# Mutating a minibinder against an MFS transporter

Our target is an MFS transporter from a Gammaproteobacteria bacterium.

Target sequence: MSIIVVVRKGGQAAIAADTLQSDDSLMLRAHHVRNHKKIMQLDENYLGLAGWAASQDIMESVIRNHKAQLDFSDRSTIFETMRRLHSIIKTDYHVDTNEEKDQPVESSQLSMLVANPQGIFEVDSYRTVSEYEKFWALGSGRNIALGAMHTLYDRLDSAAEIASGGVDAACEFDDGCALPANVFTISLK

Starting binder: SLEEKTKAEILEIIEGAADDTELEVLSKIFAAFDDSGIPVEEGAKFAAREMNSFMSRWEEVKAENN

Structure prediction before any mutation:
């Protein structure tokens, strides 16, 4: 369970995430776990991962071992990257590609937000890529964060402040999310 | 209260949203927040408290029309 958000405003993009790791009834906070991060950096791209805990280790390994095949620079290159990545994840990392009954395509079991100089993007587990105009959110706290960021968007000039506001709201009300938050900003081209 | 009125209005929007996309229903919910008259700081807390309930009800409405 988690909250990850992306915001763009005023020539800046921001990505933010909480730091809670949970396993059923067990809560692992930021001071319990060394180097736990939900946001990874690949060159100018920030990748915020949602879903099951192993996805972070898988993506770290993919970045280390397959970097030349990864291009997250815009909507179409993200799609082609995720298409290629699916085979690696399935074959080398043994990810179960069945997510739900009667799914039309295999799942990569990866859901993420991307922030980079081109914009803010979502990739779902079926590899649909969307580019968002203002903000978006993933994780158990997403609905709370979406409501809060909508309310804040026209009142704050900073993408980072809006993103922090979304994460803070999710951490206040969702039992799967907890502060502190990690926040990163990117200048939009 | 303004919150009770806004909540009732949003739940009515959701009851009619079985064929909406997520972005369409969110847009309608956000428009109701904007039109609610709730002061800004109170409105942010209201939205944060209620958004899970709203979206959960919408998922139920979609399932009921499947």
């Amino acid at each position: 369970m988690s909250i990850i958000v992306v915001v763009r405003k005023g020539g800046q993009a921001a990505i933010a995430a909480d730091t809670l790791q949970s396993d059923d009834s067990l809560m692992l906070r930021a001071h319990h776990v060394r180097n736990h991060k939900k946001i990874m950096q690949l060159d100018e791209n920030y990748l915020g991962l949602a879903g099951w805990a192993a996805s972070q280790d898988i993506m770290e390994s993919v970045i280390r071992n397959h970097k030349a095949q990864l291009d997250f620079s815009d909507r179409s290159t993200i799609f082609e990257t995720m298409r290629r990545l699916h085979s690696i994840i399935k074959t080398d990392y043994h990810v179960d590609t069945n997510e739900e009954k009667d799914q039309p395509v295999e799942s990569s079991q990866l859901s993420m937000l991307v922030a980079n100089p081109q914009g803010i993007f979502e990739v779902d587990s079926y590899r649909t890529v969307s580019e968002y105009e203002k903000f978006w959110a993933l994780g158990s706290g997403r609905n709370i964060a979406l409501g809060a960021m909508h309310t804040l968007y026209d009142r704050l000039d900073s993408a980072a402040e809006i993103a922090s506001g979304g994460v803070d709201a999710a951490c206040e009300f969702d039992d799967g999310c907890a502060l502190p938050a990690n926040v990163f900003t990117i200048s939009l081209k | 209260s303004l919150e009770e009125k806004t909540k009732a209005e949003i739940l009515e929007i959701i009851e009619g949203a079985a064929d909406d996309t997520e972005l369409e229903v969110l847009s309608k919910i956000f428009a109701a927040f904007d039109d609610s008259g709730i002061p800004v700081e109170e409105g942010a807390k209201f939205a944060a408290r209620e958004m899970n309930s709203f979206m959960s009800r919408w998922e139920e409405v979609k399932a009921e029309n499947n």

Computation, not measurement, supplies every structure here and decides whether a mutation strengthens binding, weakens it or leaves it alone.

## 1. F30N

We begin in the binder's second helix, trading aromatic F30 for a small, polar asparagine. The starting design has no reliable placement on the target, so we cannot say what F30 touches.

The modelled interaction gets weaker. This variant cannot be placed either, so no contacts explain the loss. We keep F30.

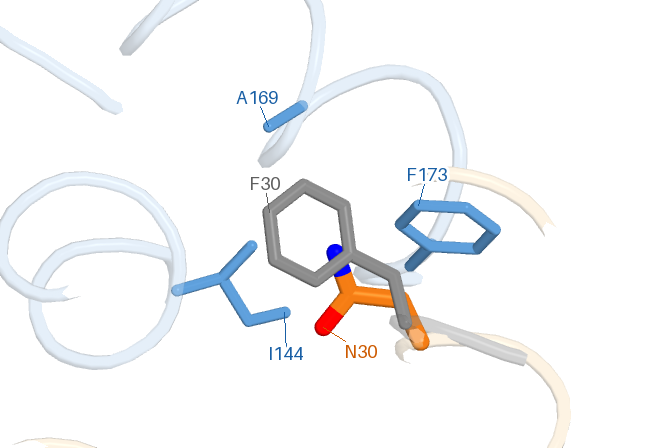
F30N, with the old binder overlaid on the new pose: old side chain gray, new one orange, and target I144, A169 and F173 blue. These views use one predicted model apiece and draw its polar contacts as dashes; the text counts only contacts that most of the models share.

## 2. V40E

Now we move to helix 3, where V40, with no known partner, becomes a negatively charged glutamate.

The result is a weaker modelled interaction. With the binder's position still uncertain, the cause stays open, and the starting design remains the running best.

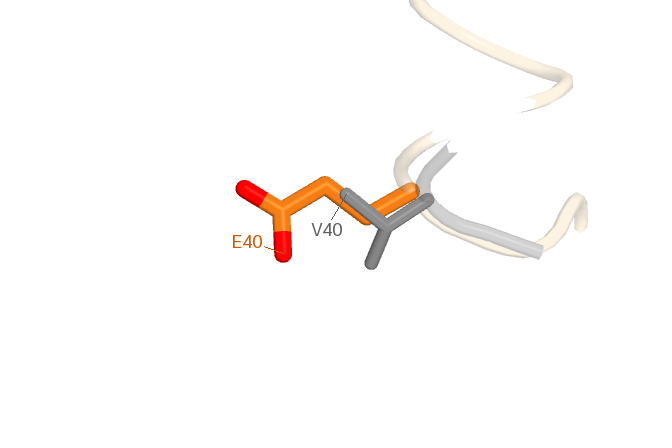
V40E, with the old binder overlaid on the new pose and no target residue near enough to draw.

## 3. A47Q

Further along helix 3, little A47, also without assignable contacts, becomes a longer, polar glutamine.

This weakens the modelled interaction. Perhaps the extra bulk is unwelcome, but we have no trustworthy complex to check. Alanine stays.

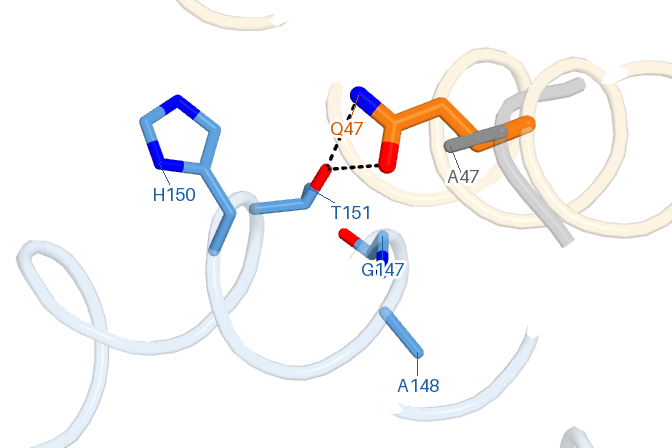
A47Q beside target G147, A148, H150 and T151.

## 4. V40Q

Back at V40, whose partners remain unknown, we try glutamine, shaped like glutamate but neutral.

The modelled interaction comes out weaker, and placement is still unresolved. Since both polar replacements lose, charge alone is an unlikely explanation; valine's compact, hydrophobic shape may matter. We retain it.

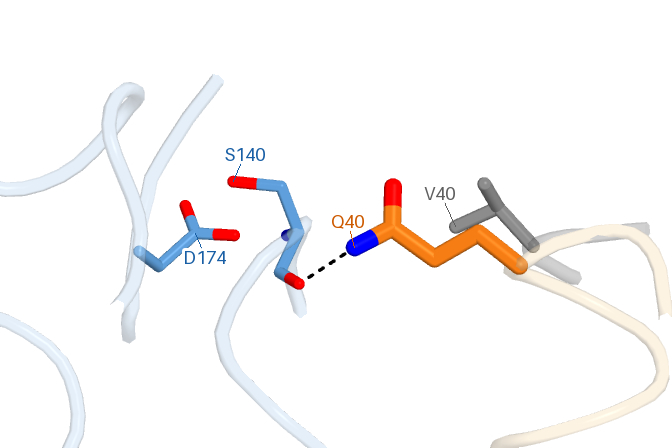
V40Q near target S140 and D174, with the old binder overlaid on the new pose.

## 5. G43Q

G43, in helix 3, has no side chain and no established contact. Suppose we give it glutamine's.

The modelled interaction gets stronger, and this variant becomes the running best. The binder now has a credible position, with Q43 just grazing target T151. So light a contact suggests that some of the benefit comes from replacing flexible glycine with a better helix former.

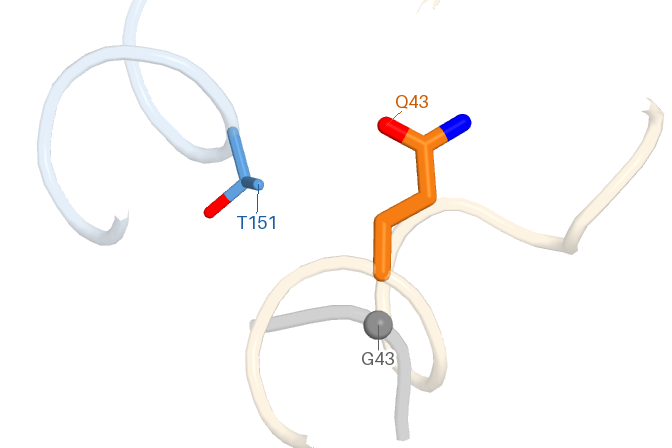
G43Q beside target T151.

## 6. F33H

In helix 2, F33 brushes target H150. Histidine keeps a ring there, but a smaller, more polar one.

Against our new running best, the modelled interaction is much weaker, and the binder loses its defined position. One glancing contact hardly explains that; F33 may also support the binder's own fold. We keep it.

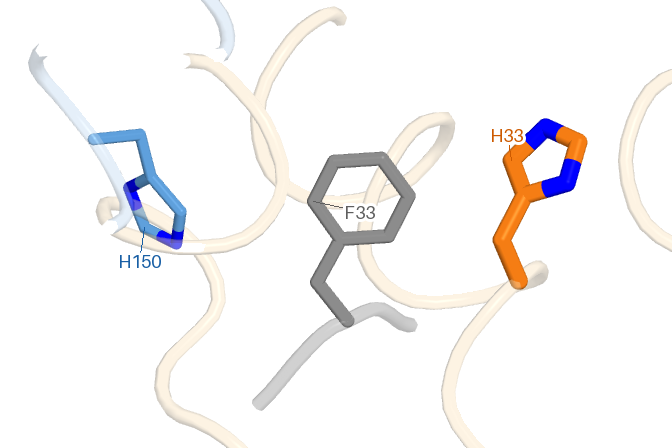
F33H near target H150, with the variant overlaid on the earlier pose.

## 7. E22P

E22, also in helix 2, rests against target W136 and forms a salt bridge with target R142. Here it becomes proline.

The modelled interaction weakens sharply, leaving no dependable pose. Proline cannot pair with arginine's charge and may also distort the helix. The running best stands.

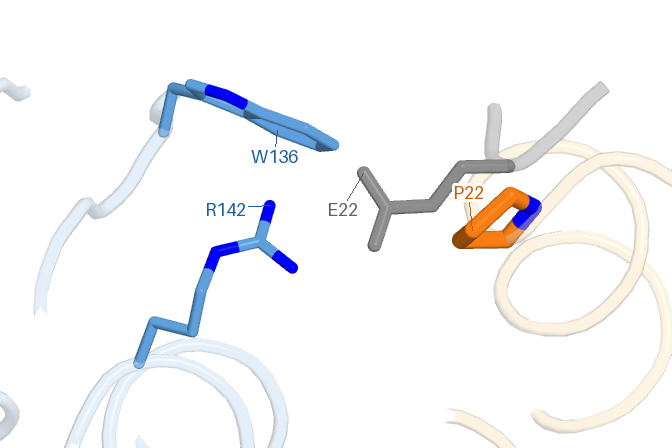
E22P near target W136 and R142, with the variant overlaid on the earlier pose.

## 8. A44T

A44, in helix 3, lies against target T151. Threonine adds a methyl group and a hydroxyl.

We get a much stronger modelled interaction, and carry A44T forward with G43Q. T44 nestles against target A148 and L152 and hydrogen-bonds to target T151 and R155. Elsewhere, binder R49 gains contact with target F173, and binder M51 with target G147. Threonine's mixed character probably suits this partly greasy, partly polar patch, seating the whole helix better.

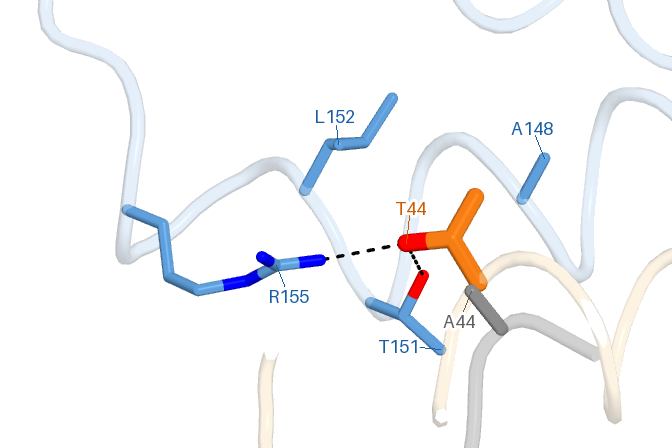
A44T among target A148, T151, L152 and R155.

## 9. Q43E

Binder Q43 now sits against target T151. Glutamate keeps its shape while adding a negative charge.

The modelled interaction gets weaker, so Q43 stays. E43 still touches T151, and the contacts alone do not explain the difference. Possibly a charged group pays more for being partly shielded from water.

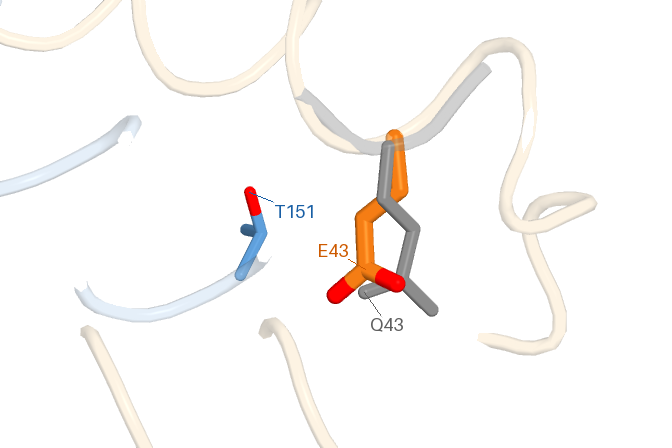
Q43E beside target T151.

## 10. L26F

L26, in helix 2, leans on target W136. Phenylalanine offers that tryptophan a larger, aromatic neighbour.

This makes the modelled interaction much weaker, with no convincing placement. A rigid ring may not fit where leucine does, so we leave L26 alone.

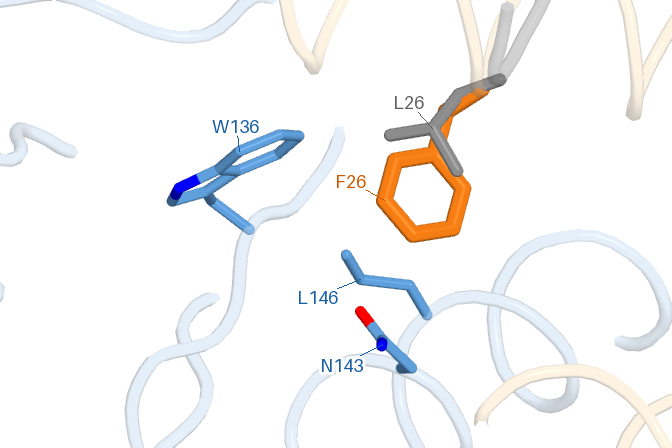
L26F with target W136, N143 and L146.

## 11. D34T

D34, in helix 2, hydrogen-bonds to target H150. Threonine can also form hydrogen bonds, but is neutral and branched.

A far weaker modelled interaction follows, and the pose becomes uncertain. The hydroxyl probably cannot reproduce the carboxylate's geometry or charge. We keep aspartate.

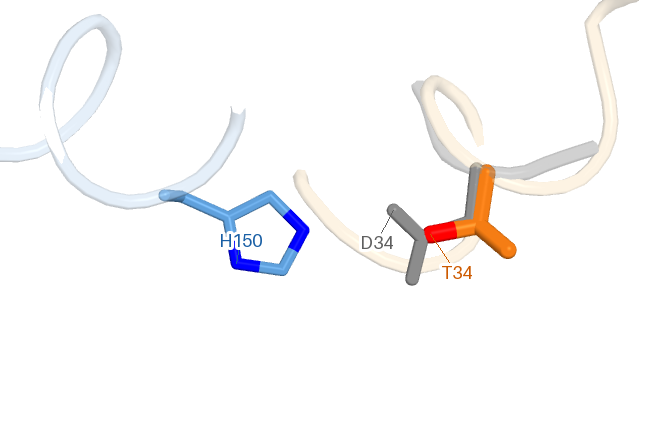
D34T near target H150, with the variant overlaid on the earlier pose.

## 12. N52Q

N52, in helix 3, touches target I144. Glutamine carries the same amide one carbon further out.

The modelled interaction gets much weaker, and we can no longer locate the binder reliably. That suggests side-chain length matters here, and asparagine remains.

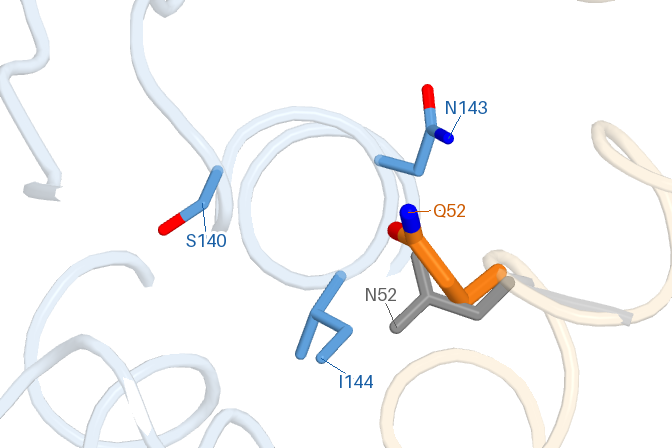
N52Q near target S140, N143 and I144, with the variant overlaid on the earlier pose.

## 13. E22K

We return to binder E22, which contacts target W136 and pairs with target R142. Lysine reverses its charge.

The modelled interaction is far weaker. K22 still lies against W136, but now puts a positive charge near R142. Attraction has probably turned into repulsion, so we hold on to glutamate.

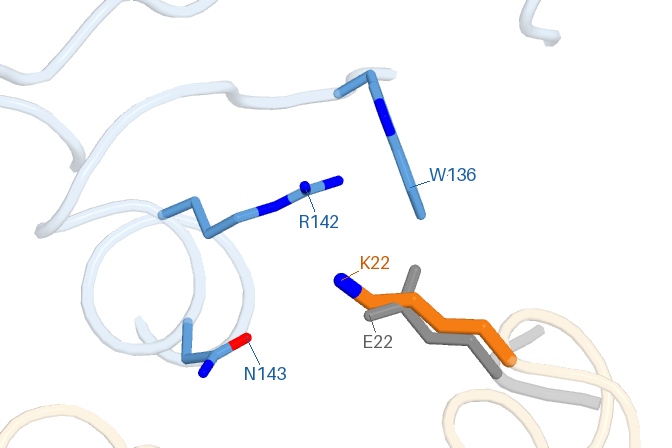
E22K with target W136, R142 and N143.

## 14. M51L

M51, in helix 3, fits against target N143 and G147. Leucine is similarly hydrophobic, but shorter and branched.

The swap greatly weakens the modelled interaction and leaves the binding position unclear. Flexible methionine may settle over the target's glycine in a way leucine cannot. M51 stays.

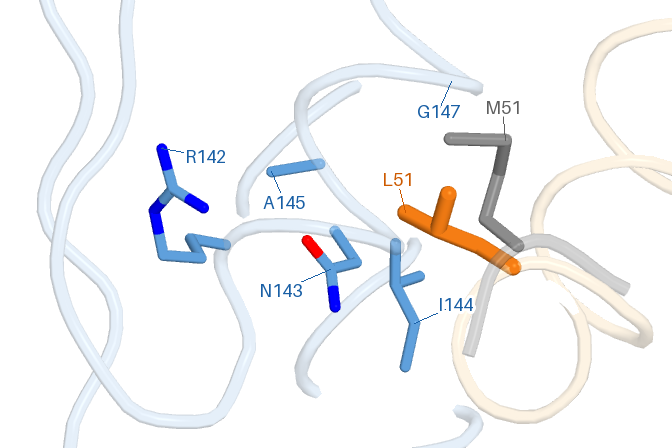
M51L near target N143, I144 and G147, with the variant overlaid on the earlier pose.

## 15. S56A

S56, in helix 3, makes no lasting contact with the target. Alanine removes its hydroxyl.

The modelled interaction gets stronger, and S56A joins the running best. A56 has no consistent target partner either, so the effect is presumably indirect, perhaps through alanine's greater preference for helices.

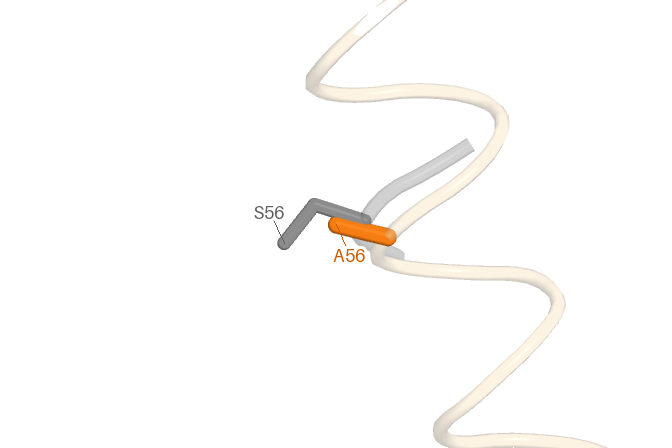
S56A, with no target residue near enough to draw.

## 16. F30W

In the running best, binder F30 contacts target F135, L146 and H150, with a backbone hydrogen bond to H150. Tryptophan enlarges its ring system.

The modelled interaction becomes much weaker. W30 touches the same residues, but the hydrogen bond is gone, perhaps because the larger ring displaces the helix. Phenylalanine stays.

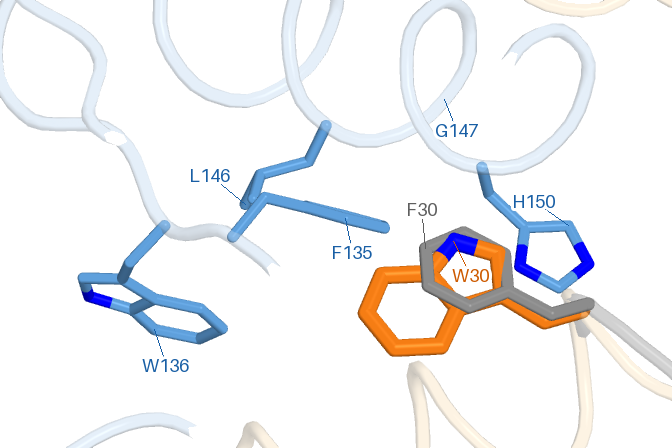
F30W among target F135, W136, L146, G147 and H150.

## 17. E22I

Now binder E22, the partner of target W136 and R142, becomes hydrophobic isoleucine.

We see a much weaker modelled interaction, without a credible pose, and keep E22. Proline, lysine and isoleucine all remove the negative charge, making the lost salt bridge the likeliest shared cause.

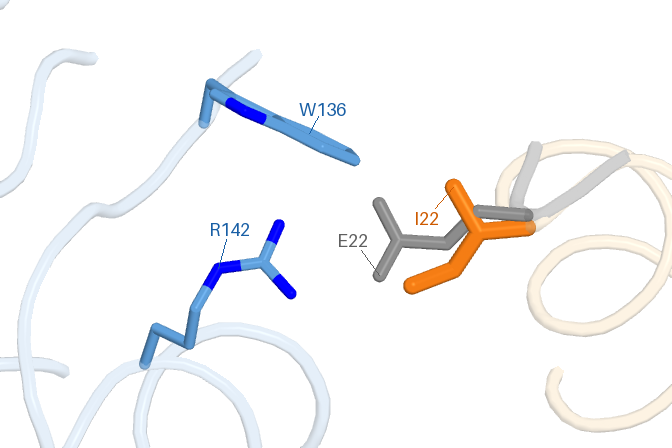
E22I near target W136 and R142, with the variant overlaid on the earlier pose.

## What this target wants from a binder

The best design carries G43Q, A44T and S56A. Its modelled interaction is much stronger than the starting design's, and its interface is confidently predicted.

Final binder: SLEEKTKAEILEIIEGAADDTELEVLSKIFAAFDDSGIPVEEQTKFAAREMNSFMARWEEVKAENN

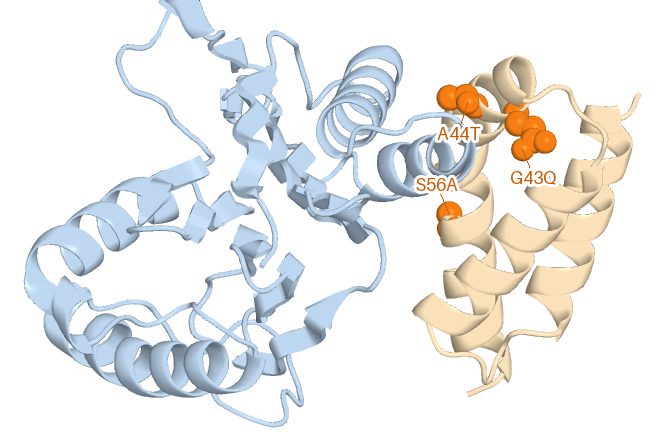
The final complex, with the target pale blue, the binder pale orange and the mutated side chains as orange spheres.

So what do the predictions favor? On binder helix 2, they favor an acidic E22 facing target R142, with leucines at 23 and 26 against target W136. They prefer phenylalanine at 30, against target F135, L146 and H150, over both asparagine and tryptophan, and aspartate at 34 to hydrogen-bond with H150.

On helix 3, the largest gain comes from T44, which in the final design combines packing against target A148 and L152 with a hydrogen bond to T151. Around it, V40 meets target R155, neutral Q43 meets T151, and small A47 meets G147. Flexible M51 covers target N143 and G147, while the short amide of N52 hydrogen-bonds to N143 and touches I144. Binder A48 and R49 contact target F173, and binder M55 contacts N143, though these, like L23, go untested.

The predictions also favor good helix formers at 43 and 56. They discourage losing the charge at 22, adding one at 43, making 33 or 40 more polar, or enlarging 26, 30, 47 or 52. On this surface, even swaps as conservative as M51L and N52Q are predicted to cost a great deal.